The binder covers a mostly helical surface of an XRE-family helix-turn-helix transcriptional regulator from Pseudomonadaceae. The patch includes the amino terminus, the first helix, and two later helices with the loop between them, and it mixes small hydrophobic side chains with charged ones. The binder is an antibody Fv, and numbering runs sequentially along each chain rather than following an antibody scheme.

Target: MDLKQAFGVALRQLRNKRNLSQEDFSDISSRTYMSSLERGLKSPTIDKIQQISDVLEIHPVSIMVATYLAGNPGTTIEALFERVESDLDVVDC

Starting design: VH: QVQLLQSGAELVRPGSSVKISCKASGYDFTILFMHWVKQRPGQGLEWIGQIFVYDGSTHYNGNFRDKATLTADKSSSTAYMHLSSLTSEDSAVYFCARSDIFTNAFDYWGQGTLVTVSA VL: DIQMTQSPASLSVSVGETVTITCRASENIRRGLIWYQQKQGKSPQLLVYAASKLADGVPSRFSGSGSGTQYSLKINSLQSEDFGSYYCQHGRKFPFTFGAGTKLEIK

The predicted pose of the binder on its target:
């Protein structure tokens, strides 16, 4: 699946885990826009990701982690963070 | 109320094939993984593979790559496992089980389907 | 493939005892360790995920711990409904694998 589809899957799973509806995001986005995100039709801005994360009461990085887990079935959060730690070390060296 | 309801027991001959169904209800079937697990009588558990219902992508335990084929039908909320070229070693209870994208933990399981391969 | 070595293979215990079951992974699974209970004739049920997090509805007498390659499941004050088989699983990478199981029998 492409990255927009992966974001949509992740967002829907996170919203369901919080027992929220798309209408619970009405202060930051229309229901139509939230539906478009969950269907993989739109790519959110960094600012929109922050606003969404505030409603979900999670760190915005957690949404992106969930996105890449959805896009790479069979990987784990721990495997992903091992790669992130490695990348950040290499970049500094 | 999440429920996974599997098809009934199968008694089959060696060399034949069988298709087991797992009907899901009570959750969004299309965005979760469905897994299949084998348990031979009096023995432990063996992971067969998973299907991501969203796009139909699959991953298999290498021991089952030429044995099992996983599919899903979104419209009926049903996952399927096809087992081919059956031998007595395929006699087992087969479970479906779901997971989300986060933990690879199987939080709900079907009731199991007994497959007996009898010469 | 990651091999999961579970011990003991079986255990005879009395109600009220405290039990510890161990699971060792052949490589670091970074707390991607999962525990299941299977009562005779039933499907497995999730007890613990992420090494130490209890699944919904699991009694607090169950606890998981560990990191790296060494993990354990502890059952405090064993109840009669707790006997059956217990399996560990890793969720680190494909293929997912299970321990051989621990059969917990009433003495």
């Amino acid at each position: 699946m492409d990255l927009k589809q992966a974001f949509g899957v992740a967002l829907r799973q996170l919203r369901n885990k919080r027992n929220l509806s798309q209408e619970d995001f009405s202060d930051i986005s229309s229901r139509t826009y939230m539906s478009s995100l969950e269907r993989g039709l739109k790519s959110p801005t960094i600012d929109k990701i922050q606003q969404i994360s505030d409603v979900l009461e999670i760190h915005p990085v957690s949404i992106m982690v969930a996105t890449y887990l959805a896009g790479n079935p069979g990987t784990t959060i721990e495997a992903l963070f091992e790669r992130v730690e490695s990348d950040l070390d290499v970049v500094d060296c | 109320q999440v429920q996974l309801l599997q098809s009934g027991a199968e008694l089959v001959r060696p060399g034949s094939s069988v298709k087991i169904s797992c009907k899901a209800s009570g959750y969004d079937f299309t965005i979760l993984f469905m897994h299949w697990v084998k348990q031979r009588p009096g023995q432990g558990l063996e992971w067969i593979g998973q299907i991501f219902v969203y796009d139909g992508s699959t991953h298999y335990n290498g021991n089952f790559r030429d044995k099992a084929t996983l599919t899903a039908d979104k419209s009926s909320s049903t996952a399927y496992m096809h087992l081919s070229s059956l031998t007595s070693e395929d006699s087992a209870v087969y479970f479906c089980a779901r997971s989300d994208i986060f933990t690879n933990a199987f939080d709900y399981w079907g009731q199991g389907t007994l497959v007996t391969v009898s010469a | 493939d990651i091999q999961m070595t579970q011990s003991p293979a079986s255990l005879s215990v009395s109600v009220g005892e405290t039990v510890t079951i161990t699971c060792r992974a052949s490589e670091n699974i970074r707390r991607g360790l999962i525990w299941y209970q299977q009562k005779q004739g039933k499907s497995p049920q999730l007890l613990v995920y992420a090494a130490s997090k209890l699944a919904d509805g699991v009694p607090s007498r169950f606890s998981g711990s560990g990191s790296g390659t060494q993990y354990s499941l502890k059952i405090n004050s064993l109840q009669s409904e707790d006997f059956g088989s217990y399996y560990c699983q890793h969720g680190r990478k494909f293929p997912f694998t299970f321990g051989a199981g621990t059969k917990l029998e009433i003495k």

The structures and binding effects described here may be plausible, but all are computed and none is measured. Each design is compared with the baseline, the best design up to that point.

Q: What does heavy-chain Leu32→Tyr do in CDR-H1?

A: This design is predicted to bind more tightly and becomes the baseline. Both side chains pack against target Gln13, so no new partner explains the gain. The broader aromatic ring may simply cover the glutamine better.

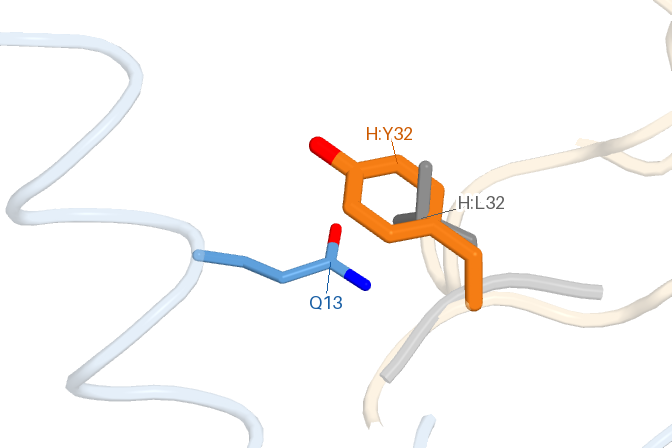
Heavy-chain Leu32→Tyr beside target Gln13, with the old side chain gray, the new one orange and the target blue. Here and below, any dashes link polar atoms that lie close in one sampled model; the text goes by what most predictions agree on, which may be fewer bonds.

Q: What about heavy-chain Tyr32→Leu + Asp55→Glu?

A: The pair comes out behind in the prediction, and the baseline stands. Leu32 still meets target Gln13, and in CDR-H2 Glu55 hydrogen-bonds to the backbone of target Met1 as the aspartate does. Giving up the tyrosine is the likely cost, though the longer acid may contribute.

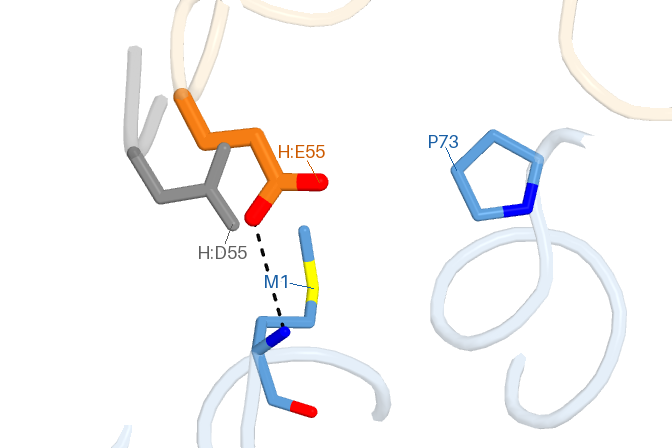
Heavy-chain Asp55→Glu with target Met1 and Pro73.

Q: How does heavy-chain Asp28→Ser + Phe52→Asn fare?

A: It is predicted to bind far more weakly and is dropped. In the baseline, Asp28 forms a salt bridge with target Arg12, and Phe52 rests on target Met1 and Val9. The variant cannot be placed reliably, so its contacts are unknown. Losing both a charge pair and a hydrophobic ring could account for that.

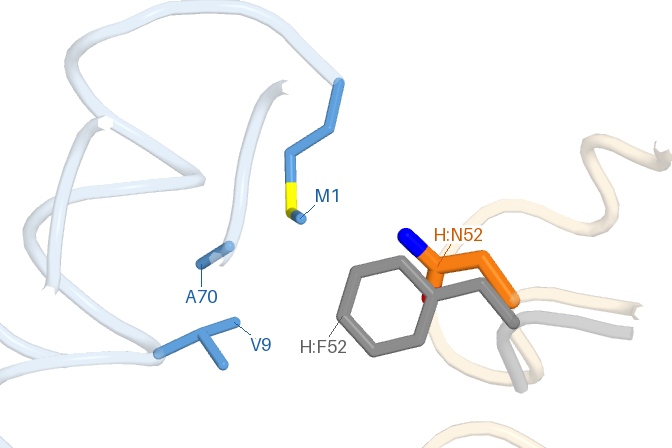
Heavy-chain Phe52→Asn with target Met1, Val9 and Ala70.

Q: What follows from heavy-chain Phe102→Leu + light-chain Phe94→Leu, one in each CDR3?

A: The design comes out far ahead in the prediction, and both changes are kept. Leu102 retains target Lys17 and Ala66 but lets go of Gln13 and Leu14, while Leu94 retains target Gly74 but not Pro73. Heavy-chain Phe52 shifts from target Val9 to Pro73, heavy-chain Gln50 gains a hydrogen bond to that proline's backbone, and heavy-chain His59 reaches target Gly74. Smaller side chains may let the antibody settle against this loop, but neither leucine can be credited alone.

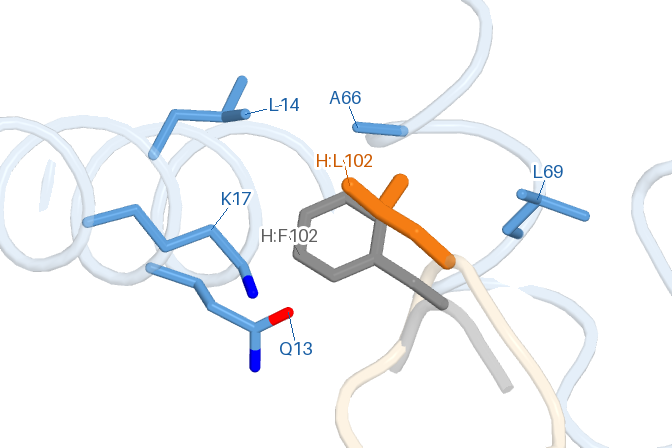
Heavy-chain Phe102→Leu with target Gln13, Leu14, Lys17, Ala66 and Leu69.

Q: What happens with heavy-chain Ile31→Tyr in CDR-H1?

A: The change is predicted to weaken binding, so isoleucine stays. Tyrosine keeps the packing on target Val9 and Arg12 and the backbone hydrogen bond to target Gln13, but no longer packs against that glutamine. A compact, branched side chain seems to fit this helix face better.

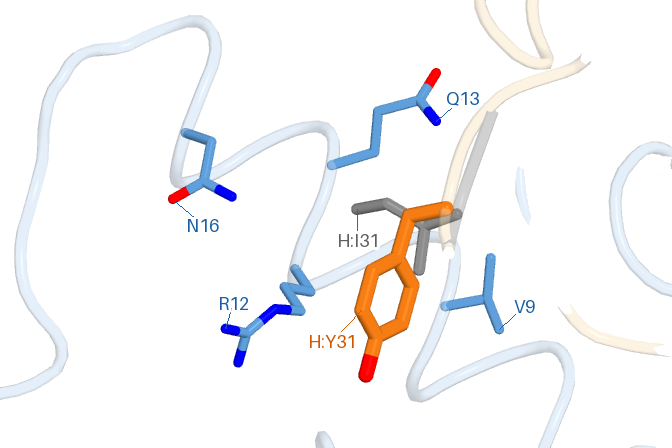
Heavy-chain Ile31→Tyr with target Val9, Arg12, Gln13 and Asn16.

Q: And light-chain Lys93→His in CDR-L3?

A: Predicted binding is about the same, and the baseline holds. Either side chain only grazes target Thr76, so there is probably little to gain or lose.

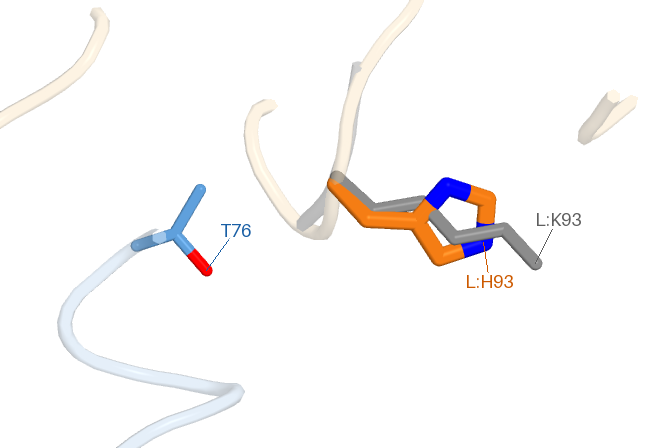
Light-chain Lys93→His near target Thr76.

Q: How does CDR-H2 respond to heavy-chain Phe52→Met + His59→Tyr?

A: This design falls far behind in the prediction and is set aside. Met52 keeps target Met1 and Pro73 as partners, but where His59 packs on target Pro73 and Gly74, tyrosine only brushes Gly74. Light-chain Arg30 also loses its packing on target Glu78, while heavy-chain Asp55 gains a hydrogen bond to the target Met1 backbone. A poorer fit around the loop is plausible, and either change could be responsible.

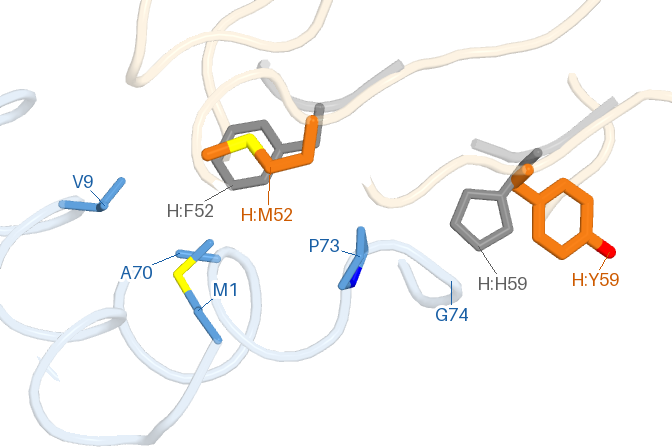
Heavy-chain Phe52→Met + His59→Tyr with target Met1, Pro73 and Gly74.

Q: What is the effect of light-chain Arg31→Ala in CDR-L1?

A: The prediction is essentially level, and the change is not kept. Arginine and alanine alike make only marginal contact with target Glu78. Being near an acid evidently does not make this positive charge useful.

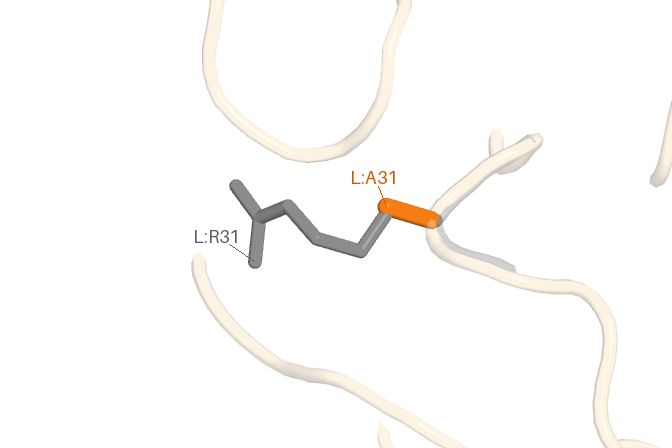
Light-chain Arg31→Ala, with no target residue close enough to draw.

Q: Where does heavy-chain His59→Leu + light-chain Arg92→Tyr land?

A: It roughly ties in the prediction, leaving the baseline in place. In CDR-L3, Tyr92 preserves the backbone hydrogen bond to target Thr76 and the packing on target Glu78 and Ala79, and it replaces a salt bridge to target Glu82 with a hydrogen bond. Leu59 holds target Pro73, but both it and light-chain Leu94 lose target Gly74. The changes could each be neutral, or they could cancel.

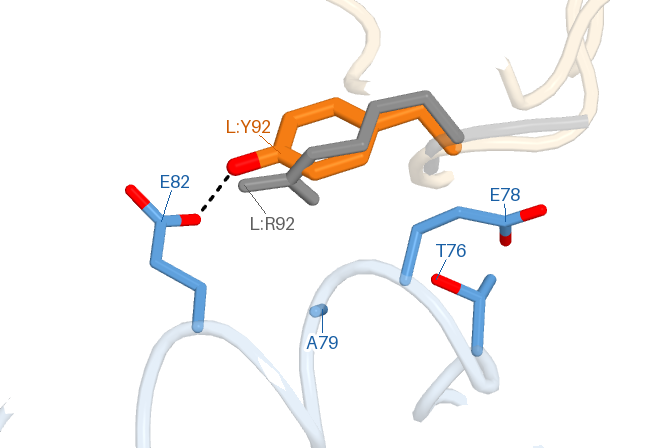
Light-chain Arg92→Tyr with target Thr76, Glu78, Ala79 and Glu82.

Q: What does light-chain Arg30→Lys do in CDR-L1?

A: Predicted binding hardly moves, and arginine remains. Lysine packs on target Glu78 and Glu82 as before, without the salt bridge to target Glu85. That particular bridge appears dispensable when a long, positive side chain still lies along the acidic helix.

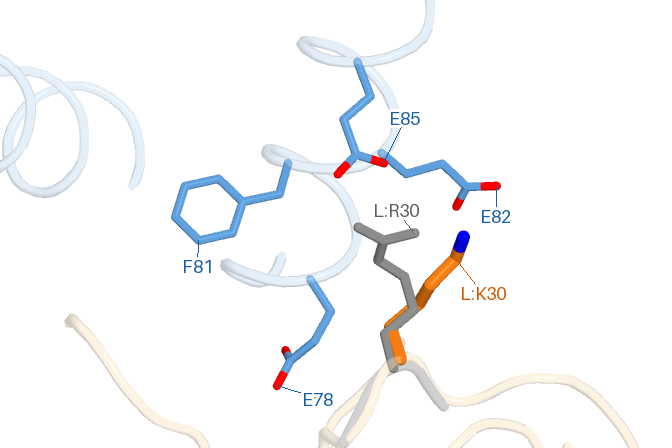
Light-chain Arg30→Lys with target Glu78, Phe81, Glu82 and Glu85.

Q: What comes of heavy-chain Tyr32→Val?

A: The design is predicted to bind more weakly, so tyrosine stays. Valine scarcely reaches target Gln13. Since leucine also trails tyrosine in the prediction, this position seems to reward a large side chain that covers the glutamine.

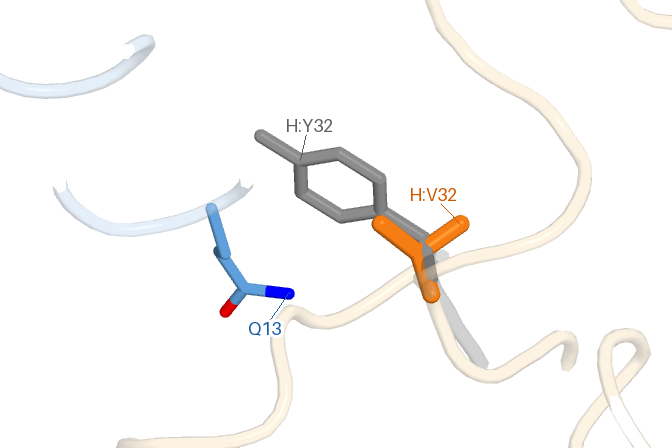
Heavy-chain Tyr32→Val beside target Gln13.

Q: How about heavy-chain Asn104→Pro + light-chain Arg92→Tyr?

A: Together they are predicted to strengthen binding, and both enter the baseline. Tyr92 again keeps target Thr76, Glu78 and Ala79 and hydrogen-bonds to Glu82. Asn104 only skims target Thr76 and Glu78, and proline makes no lasting contact, so the contacts do not explain the gain. Proline may stiffen CDR-H3 in a useful shape, but neither change is tested alone.

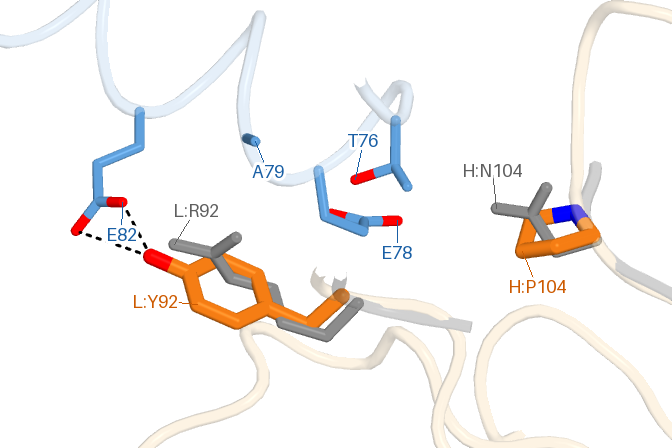
Light-chain Arg92→Tyr + heavy-chain Asn104→Pro with target Thr76, Glu78, Ala79 and Glu82.

Q: What happens with heavy-chain Tyr54→Leu + light-chain Arg30→Asn?

A: The pair is predicted to weaken binding greatly and is discarded. Tyr54 spans target Met1, Gln5 and Val9, whereas leucine just grazes Val9. Asn30 trades arginine's contacts with three target glutamates for a hydrogen bond to the Glu78 backbone. Other CDR-H2 contacts with target Met1, Pro73 and Gly74 also go. Both ends of the interface thin out, so the cost cannot be assigned to one.

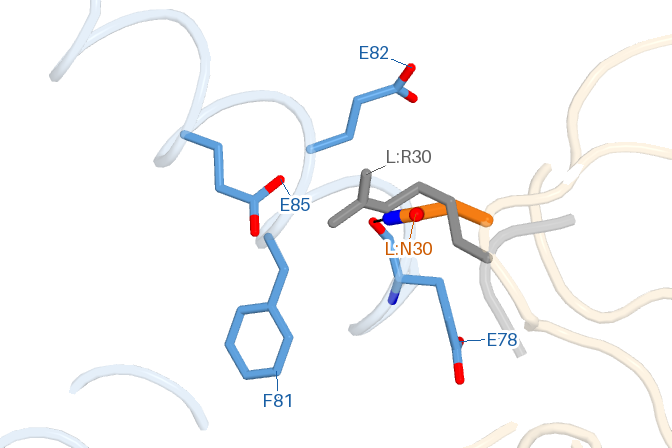
Light-chain Arg30→Asn with target Glu78, Phe81, Glu82 and Glu85.

Q: What does light-chain Lys93→Pro do?

A: It comes out behind in the prediction and is not kept. Lysine's faint contact with target Thr76 disappears, as does the backbone hydrogen bond from neighbouring light-chain Tyr92 to that threonine. Because histidine is tolerated here, the likely problem is proline's constraint on the backbone.

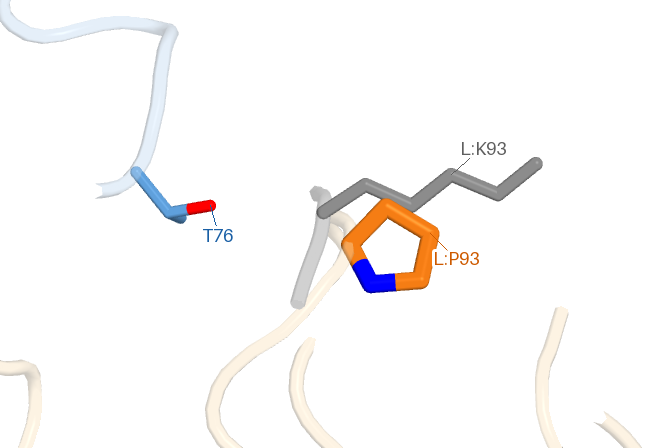
Light-chain Lys93→Pro near target Thr76.

Q: And light-chain Arg30→Asn + Gly32→Val, both in CDR-L1?

A: This design is predicted to bind much more weakly, and the baseline stands. Asn30 packs on and hydrogen-bonds to target Glu78 but misses Glu82 and Glu85. Val32 loses glycine's slight contact with Glu78, light-chain Tyr92 leaves target Ala79, and light-chain Phe96 leaves target Thr76. Lost charge, added bulk or both may unseat the light chain.

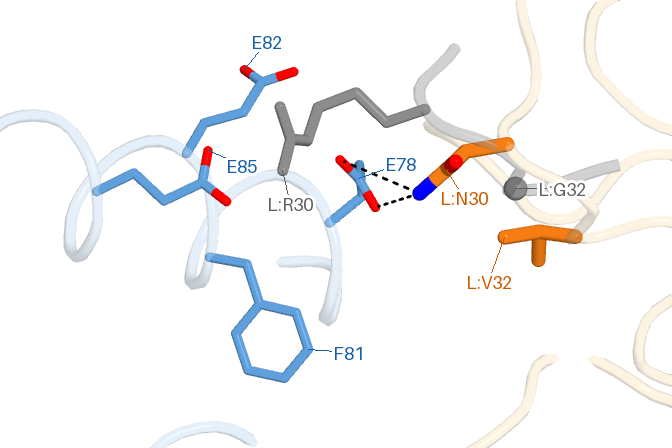
Light-chain Arg30→Asn + Gly32→Val with target Glu78, Phe81, Glu82 and Glu85.

Q: What results from light-chain Arg30→Ser + Phe96→Trp?

A: It lands far behind in the prediction, so neither change is kept. Ser30 touches target Glu78 and hydrogen-bonds to Glu82 but forms no salt bridge. In CDR-L3, Trp96 packs on target Thr76 as phenylalanine does, yet heavy-chain Gln50 and Phe52 both lose target Pro73. The larger ring may shift the heavy chain, although the missing charge could matter as much.

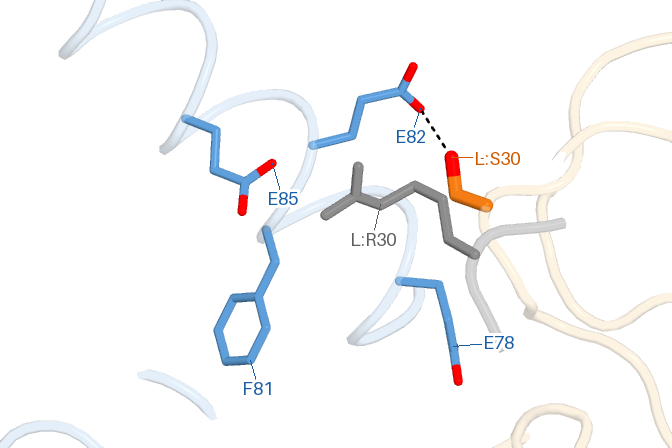
Light-chain Arg30→Ser with target Glu78, Phe81, Glu82 and Glu85.

The best design overall carries heavy-chain Leu32→Tyr + Phe102→Leu + Asn104→Pro and light-chain Arg92→Tyr + Phe94→Leu. It is predicted to bind far more tightly than the start, with a confidently modelled interface.

Final design: VH: QVQLLQSGAELVRPGSSVKISCKASGYDFTIYFMHWVKQRPGQGLEWIGQIFVYDGSTHYNGNFRDKATLTADKSSSTAYMHLSSLTSEDSAVYFCARSDILTPAFDYWGQGTLVTVSA VL: DIQMTQSPASLSVSVGETVTITCRASENIRRGLIWYQQKQGKSPQLLVYAASKLADGVPSRFSGSGSGTQYSLKINSLQSEDFGSYYCQHGYKLPFTFGAGTKLEIK

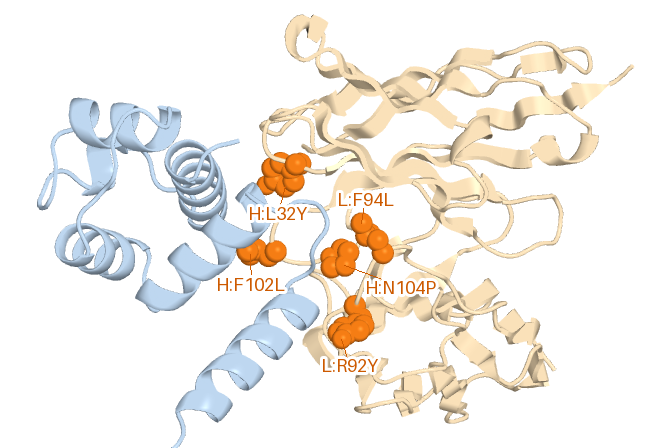
The final complex, with the target pale blue, the binder pale orange and side chains that differ from the start as orange spheres.

What, then, does this target want? Along its first helix, the predictions favor compact heavy-chain Ile31 and aromatic Tyr32 around target Gln13. The modelled interface also pairs heavy-chain Asp28 and Asp100 with target Arg12 and Lys17, and sets heavy-chain Ile101 against target Ala10, Ala66 and Ala70. Around target Met1, Pro73 and Gly74, the predictions favor keeping heavy-chain Phe52, Tyr54 and His59, though these are changed only in pairs. They also favor leucines together at heavy-chain 102 and light-chain 94, and heavy-chain Pro104 together with light-chain Tyr92.

Facing target Glu78, Glu82 and Glu85, they favor arginine or lysine at light-chain 30. Every design with a short neutral residue there falls far behind in the prediction, though each carries a second change. The predictions also argue against tyrosine at heavy-chain 31, smaller aliphatic residues at heavy-chain 32, and proline at light-chain 93.